Researcher: What surface does this nanobody cover on its target, the head-tail connector protein from Fructobacillus?

The target sequence is: MLVSIDKLKLSLRIDSSADDTLLTGYSTAAESYIKNAIGYDYDDFYTEERVKPLFTTAVIALASSYYTFRTSLSLVQSYPVDVAVESIIGQLRGEYVLFEEAKNADKSK

The starting nanobody is: QLQLVESGGGLVQAGGSMRLSCAASRNVEYMPMGWHRQAPGKQRELVAKILGDITDYADSVKGRFTISRDNTKNTVYLQMNSLKVEDTAVYYCAASDWLKRRTYWGQGTQVTVSS

Backbone model:
């Protein structure tokens, strides 16, 4: 898990450890979701200096929504995710393709 | 496109047990998933949900129903124990893609609990 729950807790203004297990679970699910939307064959992509802040922002936004709406039991009424997450994913998809091409070119030489 | 296919429903006596399965056509590990049910003349209600390892249940089924998943089979299960006549409904599997803002539904499986 690349994103600390401390950053998630700060974003949600949570001061206690009572929900740390829930927050870890939602952050892990959000990381997996976003990597599945961008690419997961090269995990070091997400530690790149330009990528990491964008990835972290997207993960926190999605995980915050999962946490905030965890007691809303409907899976169908709303999808309360910041539209900036989609924009970040779109940008990082393009950068991931270039990163993957660079990795493959190095292997061919 | 995601397809969900429920199975395992049928007739069972009160106090009995039953396991429902929901097979997905592709990997759904990262999606919020759950079971809803609709009794005749009633509104559809969420019964259980799972996201990652985090589960939650409607109050009416807590302690009796367990949601679980097997990601190697792209399958979500609902184990139903201590069944009551009030649990009689069509049970629907759902998966929600919050980024694409779309929910996928199965066609449902009938569960009938007789006294």
């Amino acid at each position: 898990m690349l994103v600390s729950i401390d950053k998630l807790k700060l974003s949600l203004r949570i001061d206690s450890s009572a929900d740390d297990t829930l927050l870890t679970g939602y952050s892990t699910a959000a990381e997996s979701y976003i990597k599945n939307a961008i690419g997961y064959d090269y995990d070091d992509f997400y530690t790149e200096e330009r990528v990491k802040p964008l990835f972290t922002t997207a993960v926190i936004a999605l995980a915050s929504s999962y946490y905030t709406f965890r007691t809303s039991l409907s899976l169908v009424q709303s999808y309360p995710v910041d539209v900036a997450v989609e924009s970040i994913i779109g940008q990082l998809r393009g950068e991931y393709v270039l990163f993957e091409e660079a990795k493959n070119a190095d292997k061919s030489k | 496109q995601l397809q969900l296919v429920e199975s395992g429903g049928g007739l069972v006596q009160a106090g009995g047990s039953m396991r429902l399965s929901c097979a997905a056509s592709r990997n759904v590990e990262y999606m919020p998933m759950g079971w809803h049910r609709q009794a005749p003349g009633k509104q559809r209600e969420l019964v259980a949900k799972i996201l990652g390892d985090i589960t939650d249940y409607a109050d009416s089924v807590k302690g009796r129903f367990t949601i679980s998943r097997d990601n190697t089979k792209n399958t979500v299960y609902l184990q139903m124990n201590s069944l009551k006549v009030e649990d009689t409904a069509v049970y629907y599997c759902a998966a929600s893609d919050w980024l694409k803002r779309r929910t996928y539904w199965g066609q449902g499986t009938q569960v009938t609990v007789s006294s």

Modeller: It covers a helical face bearing target Y26, Y33 and Y66, and an adjoining stretch from R70 to V81. The structures and binding changes discussed here are computed predictions, not laboratory observations. Numbering is sequential along each chain, with no antibody scheme.

Researcher: The first step is L99Y, in the binder's CDR3. What happens?

Modeller: Predicted affinity falls. The leucine rests against target Y33 and V85, and its backbone hydrogen-bonds to Y33. Tyrosine still touches Y33 and reaches E86 and I89, but loses that bond and V85, while binder L46 leaves target L75. The ring is probably too bulky to sit as leucine does.

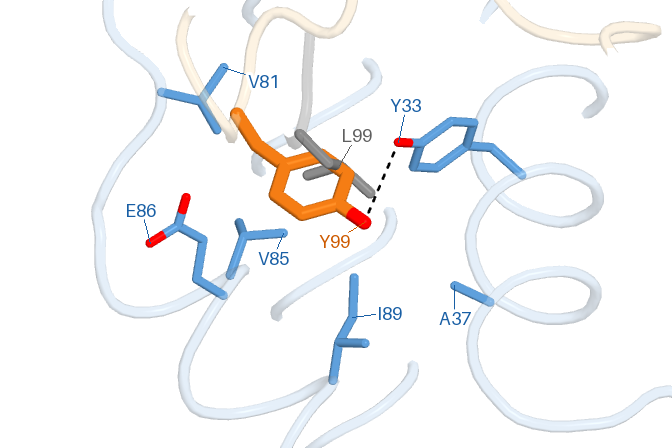
L99Y near target Y33, V85, E86 and I89, with the old side chain gray, the new one orange and target residues blue. The close-ups each come from a single predicted structure, whose polar contacts are dashed; only those that persist from model to model count as bonds in the text.

Researcher: What about W98F, next door?

Modeller: It is predicted to be harmless, with no gain, so tryptophan stays. Phenylalanine keeps target S65, Y66 and V81 but gives up Y79 and P80. A smaller aromatic ring apparently suffices in this background.

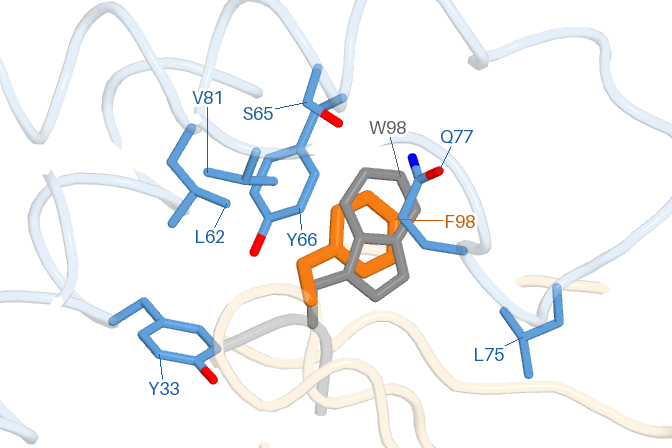
W98F among target S65, Y66 and V81.

Researcher: And M33V, in CDR1?

Modeller: Predicted affinity rises, and this becomes the current lead. Methionine only grazes target L75, and valine has no lasting contact with the target, so the contacts don't explain the gain.

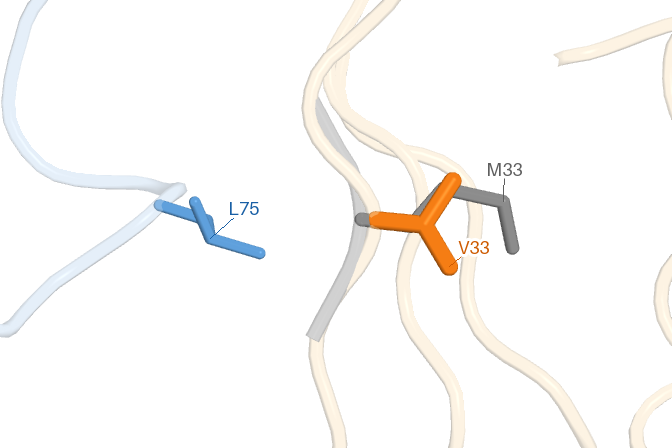
M33V with target L75.

Researcher: With that valine in place, what does S96V do in CDR3?

Modeller: The mutation is predicted to be harmful. Serine lightly touches target Y33 and Y79, whereas valine holds no consistent contact. Binder W98 also loses target P80, and both R101's packing and T103's backbone hydrogen bond to target Y79 disappear. A branched side chain may disturb how CDR3 lies against that loop.

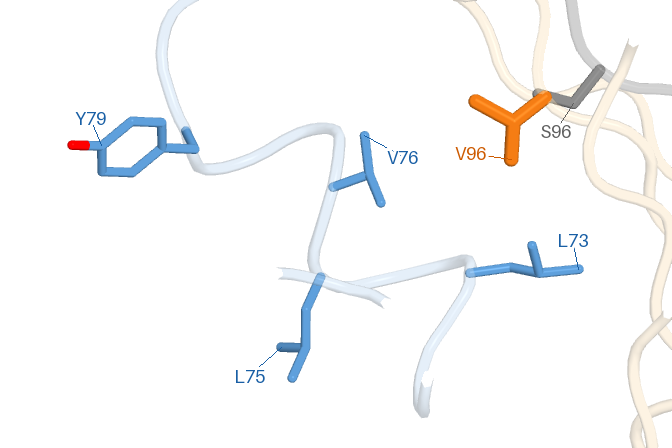
S96V near target L75, V76 and Y79.

Researcher: How does L99N fare?

Modeller: Predicted affinity falls sharply. In the current lead, leucine nestles against target Y33, L62 and I89, with its backbone bonded to Y33. The asparagine variant cannot be placed reliably, so its contacts are unknown. A polar amide presumably suits this greasy patch poorly.

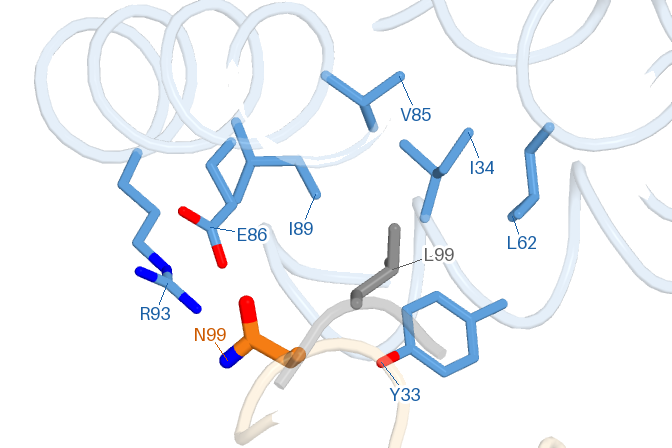
L99N with target Y33, L62 and I89.

Researcher: And L99K?

Modeller: That is predicted to be very harmful too, again without a trustworthy bound arrangement. Putting a charge where leucine meets nonpolar side chains is likely costly, so leucine stays.

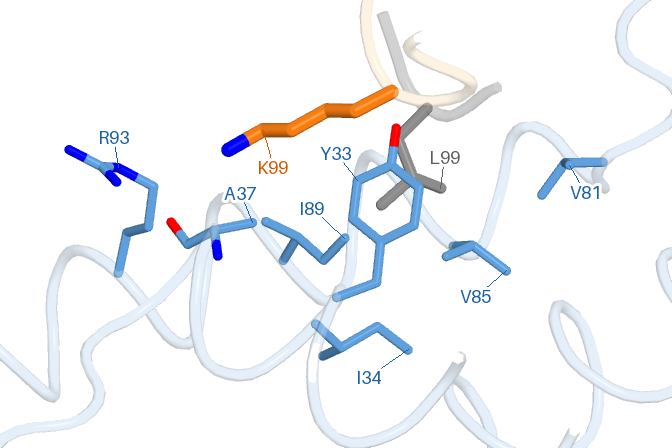
L99K laid onto the earlier design's pose, near target Y33, V85 and I89.

Researcher: Back in CDR1, what comes of M31L?

Modeller: It is predicted to be helpful and joins M33V in the current lead. Methionine only brushes target Y33, while leucine packs against it. That nonpolar contact seems to outweigh two losses: binder R101's salt bridge to target E86 and binder T103's backbone hydrogen bond to target Y79.

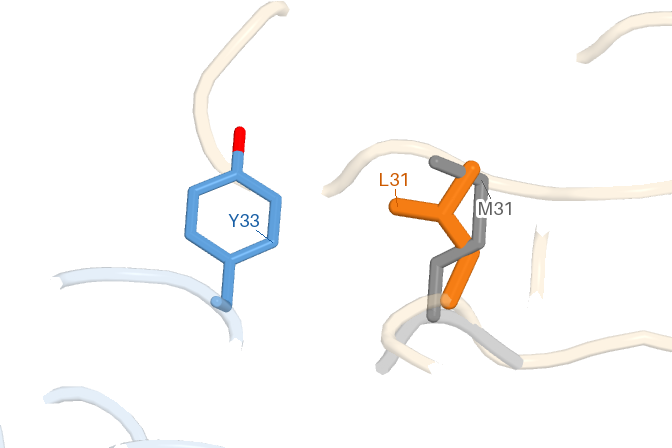
M31L beside target Y33.

Researcher: What does L99H do on that background?

Modeller: Predicted affinity falls a long way. Leucine here contacts target Y33, V81 and V85. Histidine touches Y33 and I89 and makes a backbone bond to Y33, and binder R101's salt bridge returns. However, binder W98 loses target S65 and Y66, and binder P32 loses Y66 too. The polar ring may displace neighbouring packing that the new bonds cannot replace.

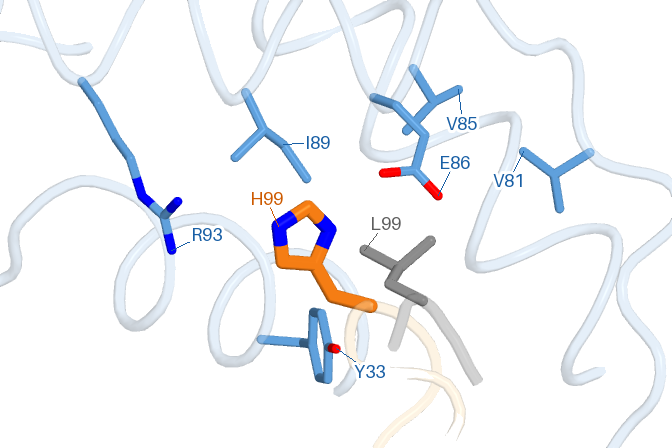
L99H among target Y33, V81, V85 and I89.

Researcher: What about W98F again, now that CDR1 has changed?

Modeller: This time it is predicted to be harmful. Both rings contact target S65, Y66, F69 and V81, but phenylalanine trades Y79 for V76. Binder H36 and T103 let go of target L75, although binder Y30 gains a backbone bond to target Y66 and R101 meets target P80. Whether the smaller ring suffices seems to depend on the surrounding binder residues.

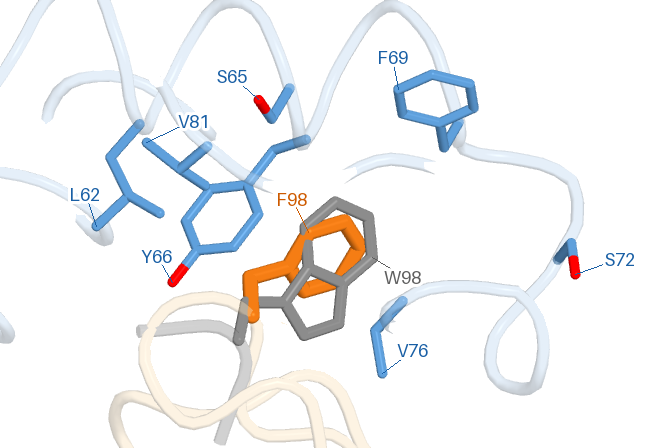
W98F with target S65, Y66, F69, V76 and V81.

Researcher: And S96I together with W98F?

Modeller: Predicted affinity falls relative to the current lead. Serine now touches target L75 and hydrogen-bonds to its backbone; isoleucine, lacking a hydroxyl, leans on L73 and Y79 instead. Phenylalanine loses target S65. Binder T103 swaps its bond to target L75 for one to Y79, and binder K49 gains packing with target R70. Since W98F alone already hurts, isoleucine's share is unclear.

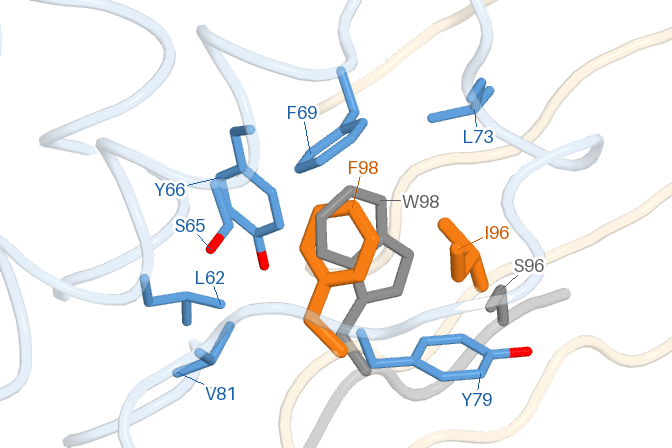
S96I and W98F near target Y66, F69, L73 and Y79.

Researcher: How does P32S in CDR1 turn out?

Modeller: It is predicted to be harmful. Proline lies against target Y66, while serine merely skims L75. The cost could involve packing or loop shape, but this step doesn't show that proline is required.

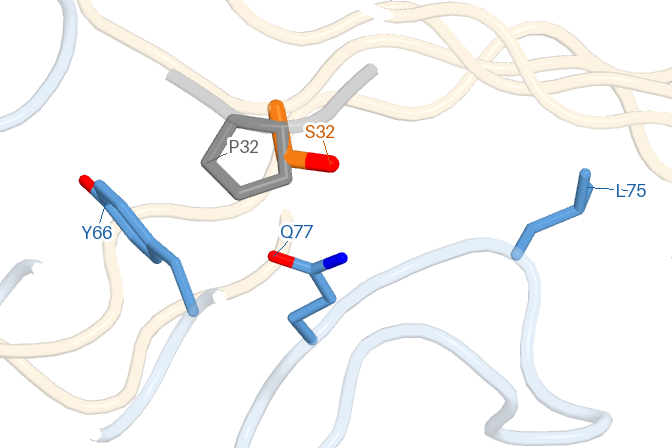
P32S with target Y66 and L75.

Researcher: What about pairing P32E with L99V?

Modeller: Predicted affinity rises, and both mutations enter the current lead. Glutamate gives up target Y66 and finds no stable partner. Valine keeps target Y33 and V85 and exchanges V81 for L62 and E86. Binder R101 gains a hydrogen bond to the backbone of target V81, while binder H36 and T103 lose their packing and bond to L75. A compact hydrophobic residue plausibly fits this patch, but neither mutation can be credited alone.

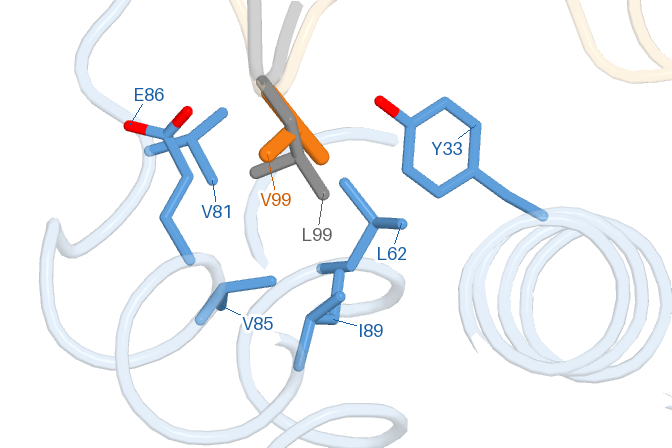
L99V among target Y33, L62, V85 and E86.

Researcher: From there, what do S96L and V99M do together?

Modeller: The pair is predicted to be very harmful. Position 96 moves from target V76 to L75 and Y79, while methionine keeps Y33 and E86 but loses L62 and V85. Binder R101's bond to target V81 goes too. Binder E32, H36 and T103 all pick up target L75, evidently without compensating. Two larger side chains may shift CDR3, though their effects can't be separated.

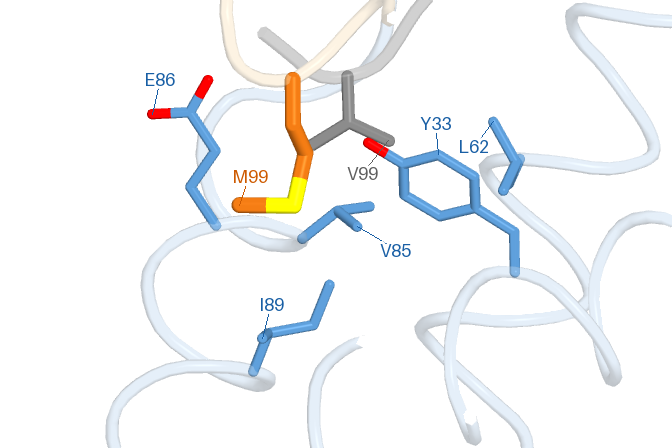
V99M with target Y33, L62, V85 and E86.

Researcher: Moving to CDR2, what about D56N?

Modeller: Predicted affinity is about unchanged. Aspartate hardly reaches target R70, and asparagine hydrogen-bonds to Y26. That bond may do little more than replace one with water, and the mutation isn't kept.

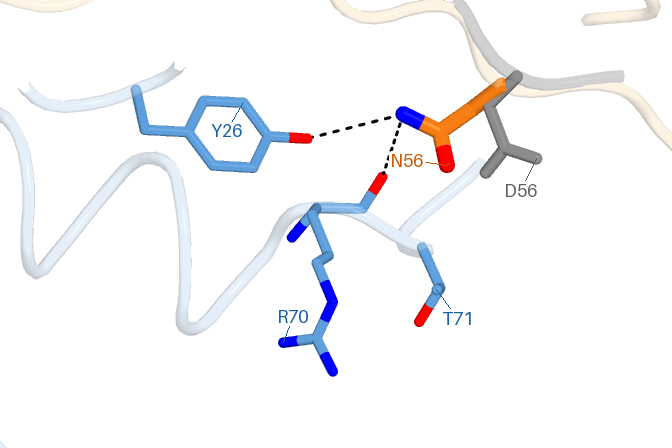
D56N near target Y26 and R70.

Researcher: And Y30H in CDR1?

Modeller: It is predicted to be harmless. Tyrosine covers target S32, Y33 and N36. Histidine drops S32 but adds a hydrogen bond to N36, and binder R101 gains one to the backbone of target Y79. The trade looks even, and tyrosine stays.

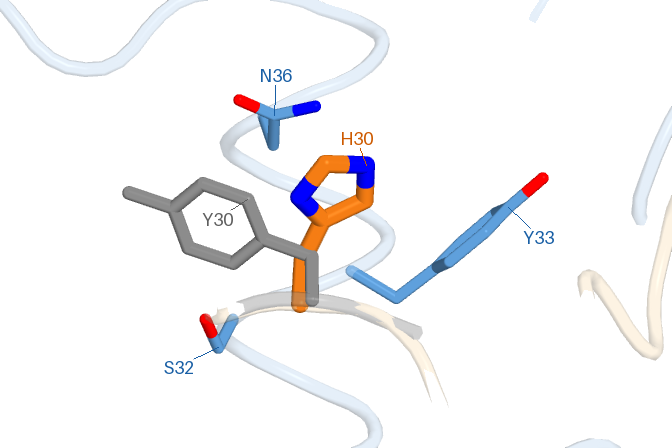
Y30H beside target S32, Y33 and N36.

Researcher: What does T103D do in CDR3?

Modeller: Predicted affinity holds roughly level, so threonine remains. It makes only glancing contact with target L75, V76 and Q77, whereas aspartate hydrogen-bonds to Y79. The cost of drawing a charge out of water may cancel that gain.

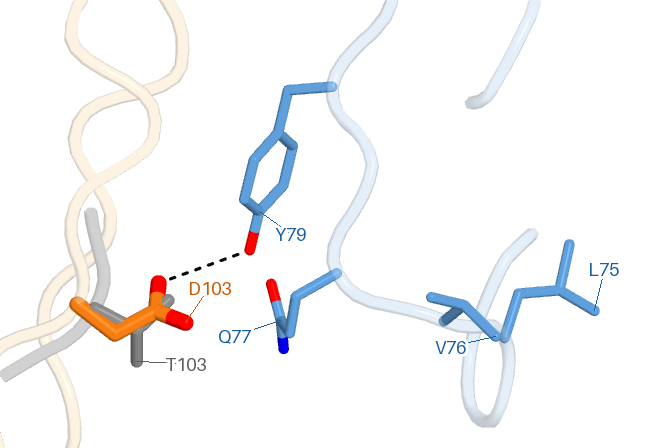
T103D with target L75, V76, Q77 and Y79.

Researcher: And S96N?

Modeller: This step is predicted to be harmless, and it isn't carried forward. Serine rests on target V76, while asparagine just brushes Q77. The position seems to tolerate another modest polar residue even with little target contact.

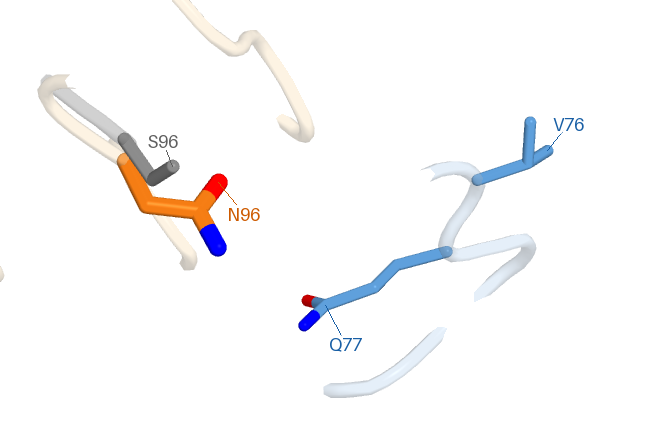
S96N near target V76 and Q77.

Researcher: Which design comes out best overall?

Modeller: The one carrying M31L, P32E, M33V and L99V. Its predicted affinity is far above the starting nanobody's, and its interface is modelled with confidence.

Its sequence is: QLQLVESGGGLVQAGGSMRLSCAASRNVEYLEVGWHRQAPGKQRELVAKILGDITDYADSVKGRFTISRDNTKNTVYLQMNSLKVEDTAVYYCAASDWVKRRTYWGQGTQVTVSS

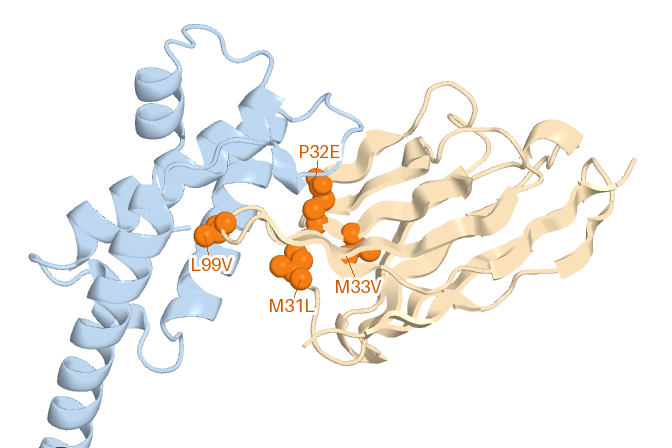
The whole final complex, with the target pale blue, the binder pale orange and side chains that differ from the start as orange spheres.

Researcher: So what does this target want from a binder?

Modeller: The predictions favor close packing around target Y33, supplied by binder Y30, L31, D97 and V99, with D97 also hydrogen-bonding to it. Binder W98 spans target S65, Y66, F69, V76, Y79 and V81. In CDR2, L51 and I54 cover the helix around target Y26, and K49 bonds to the backbone of target R70 and S72, though no step tests those three.

The favored side chains are leucine at binder position 31, valine at 33, tryptophan at 98 and a compact aliphatic residue, leucine or valine, at 99. Position 30 accepts tyrosine or histidine, and 96 serine or asparagine. Glutamate at 32 is supported only alongside V99.

The predictions argue against polar, charged or aromatic residues at 99, serine at 32, and hydrophobic replacements at 96, where only valine is tested alone. Extra hydrogen bonds from positions 30, 56 and 103 bring no clear gain in predicted affinity.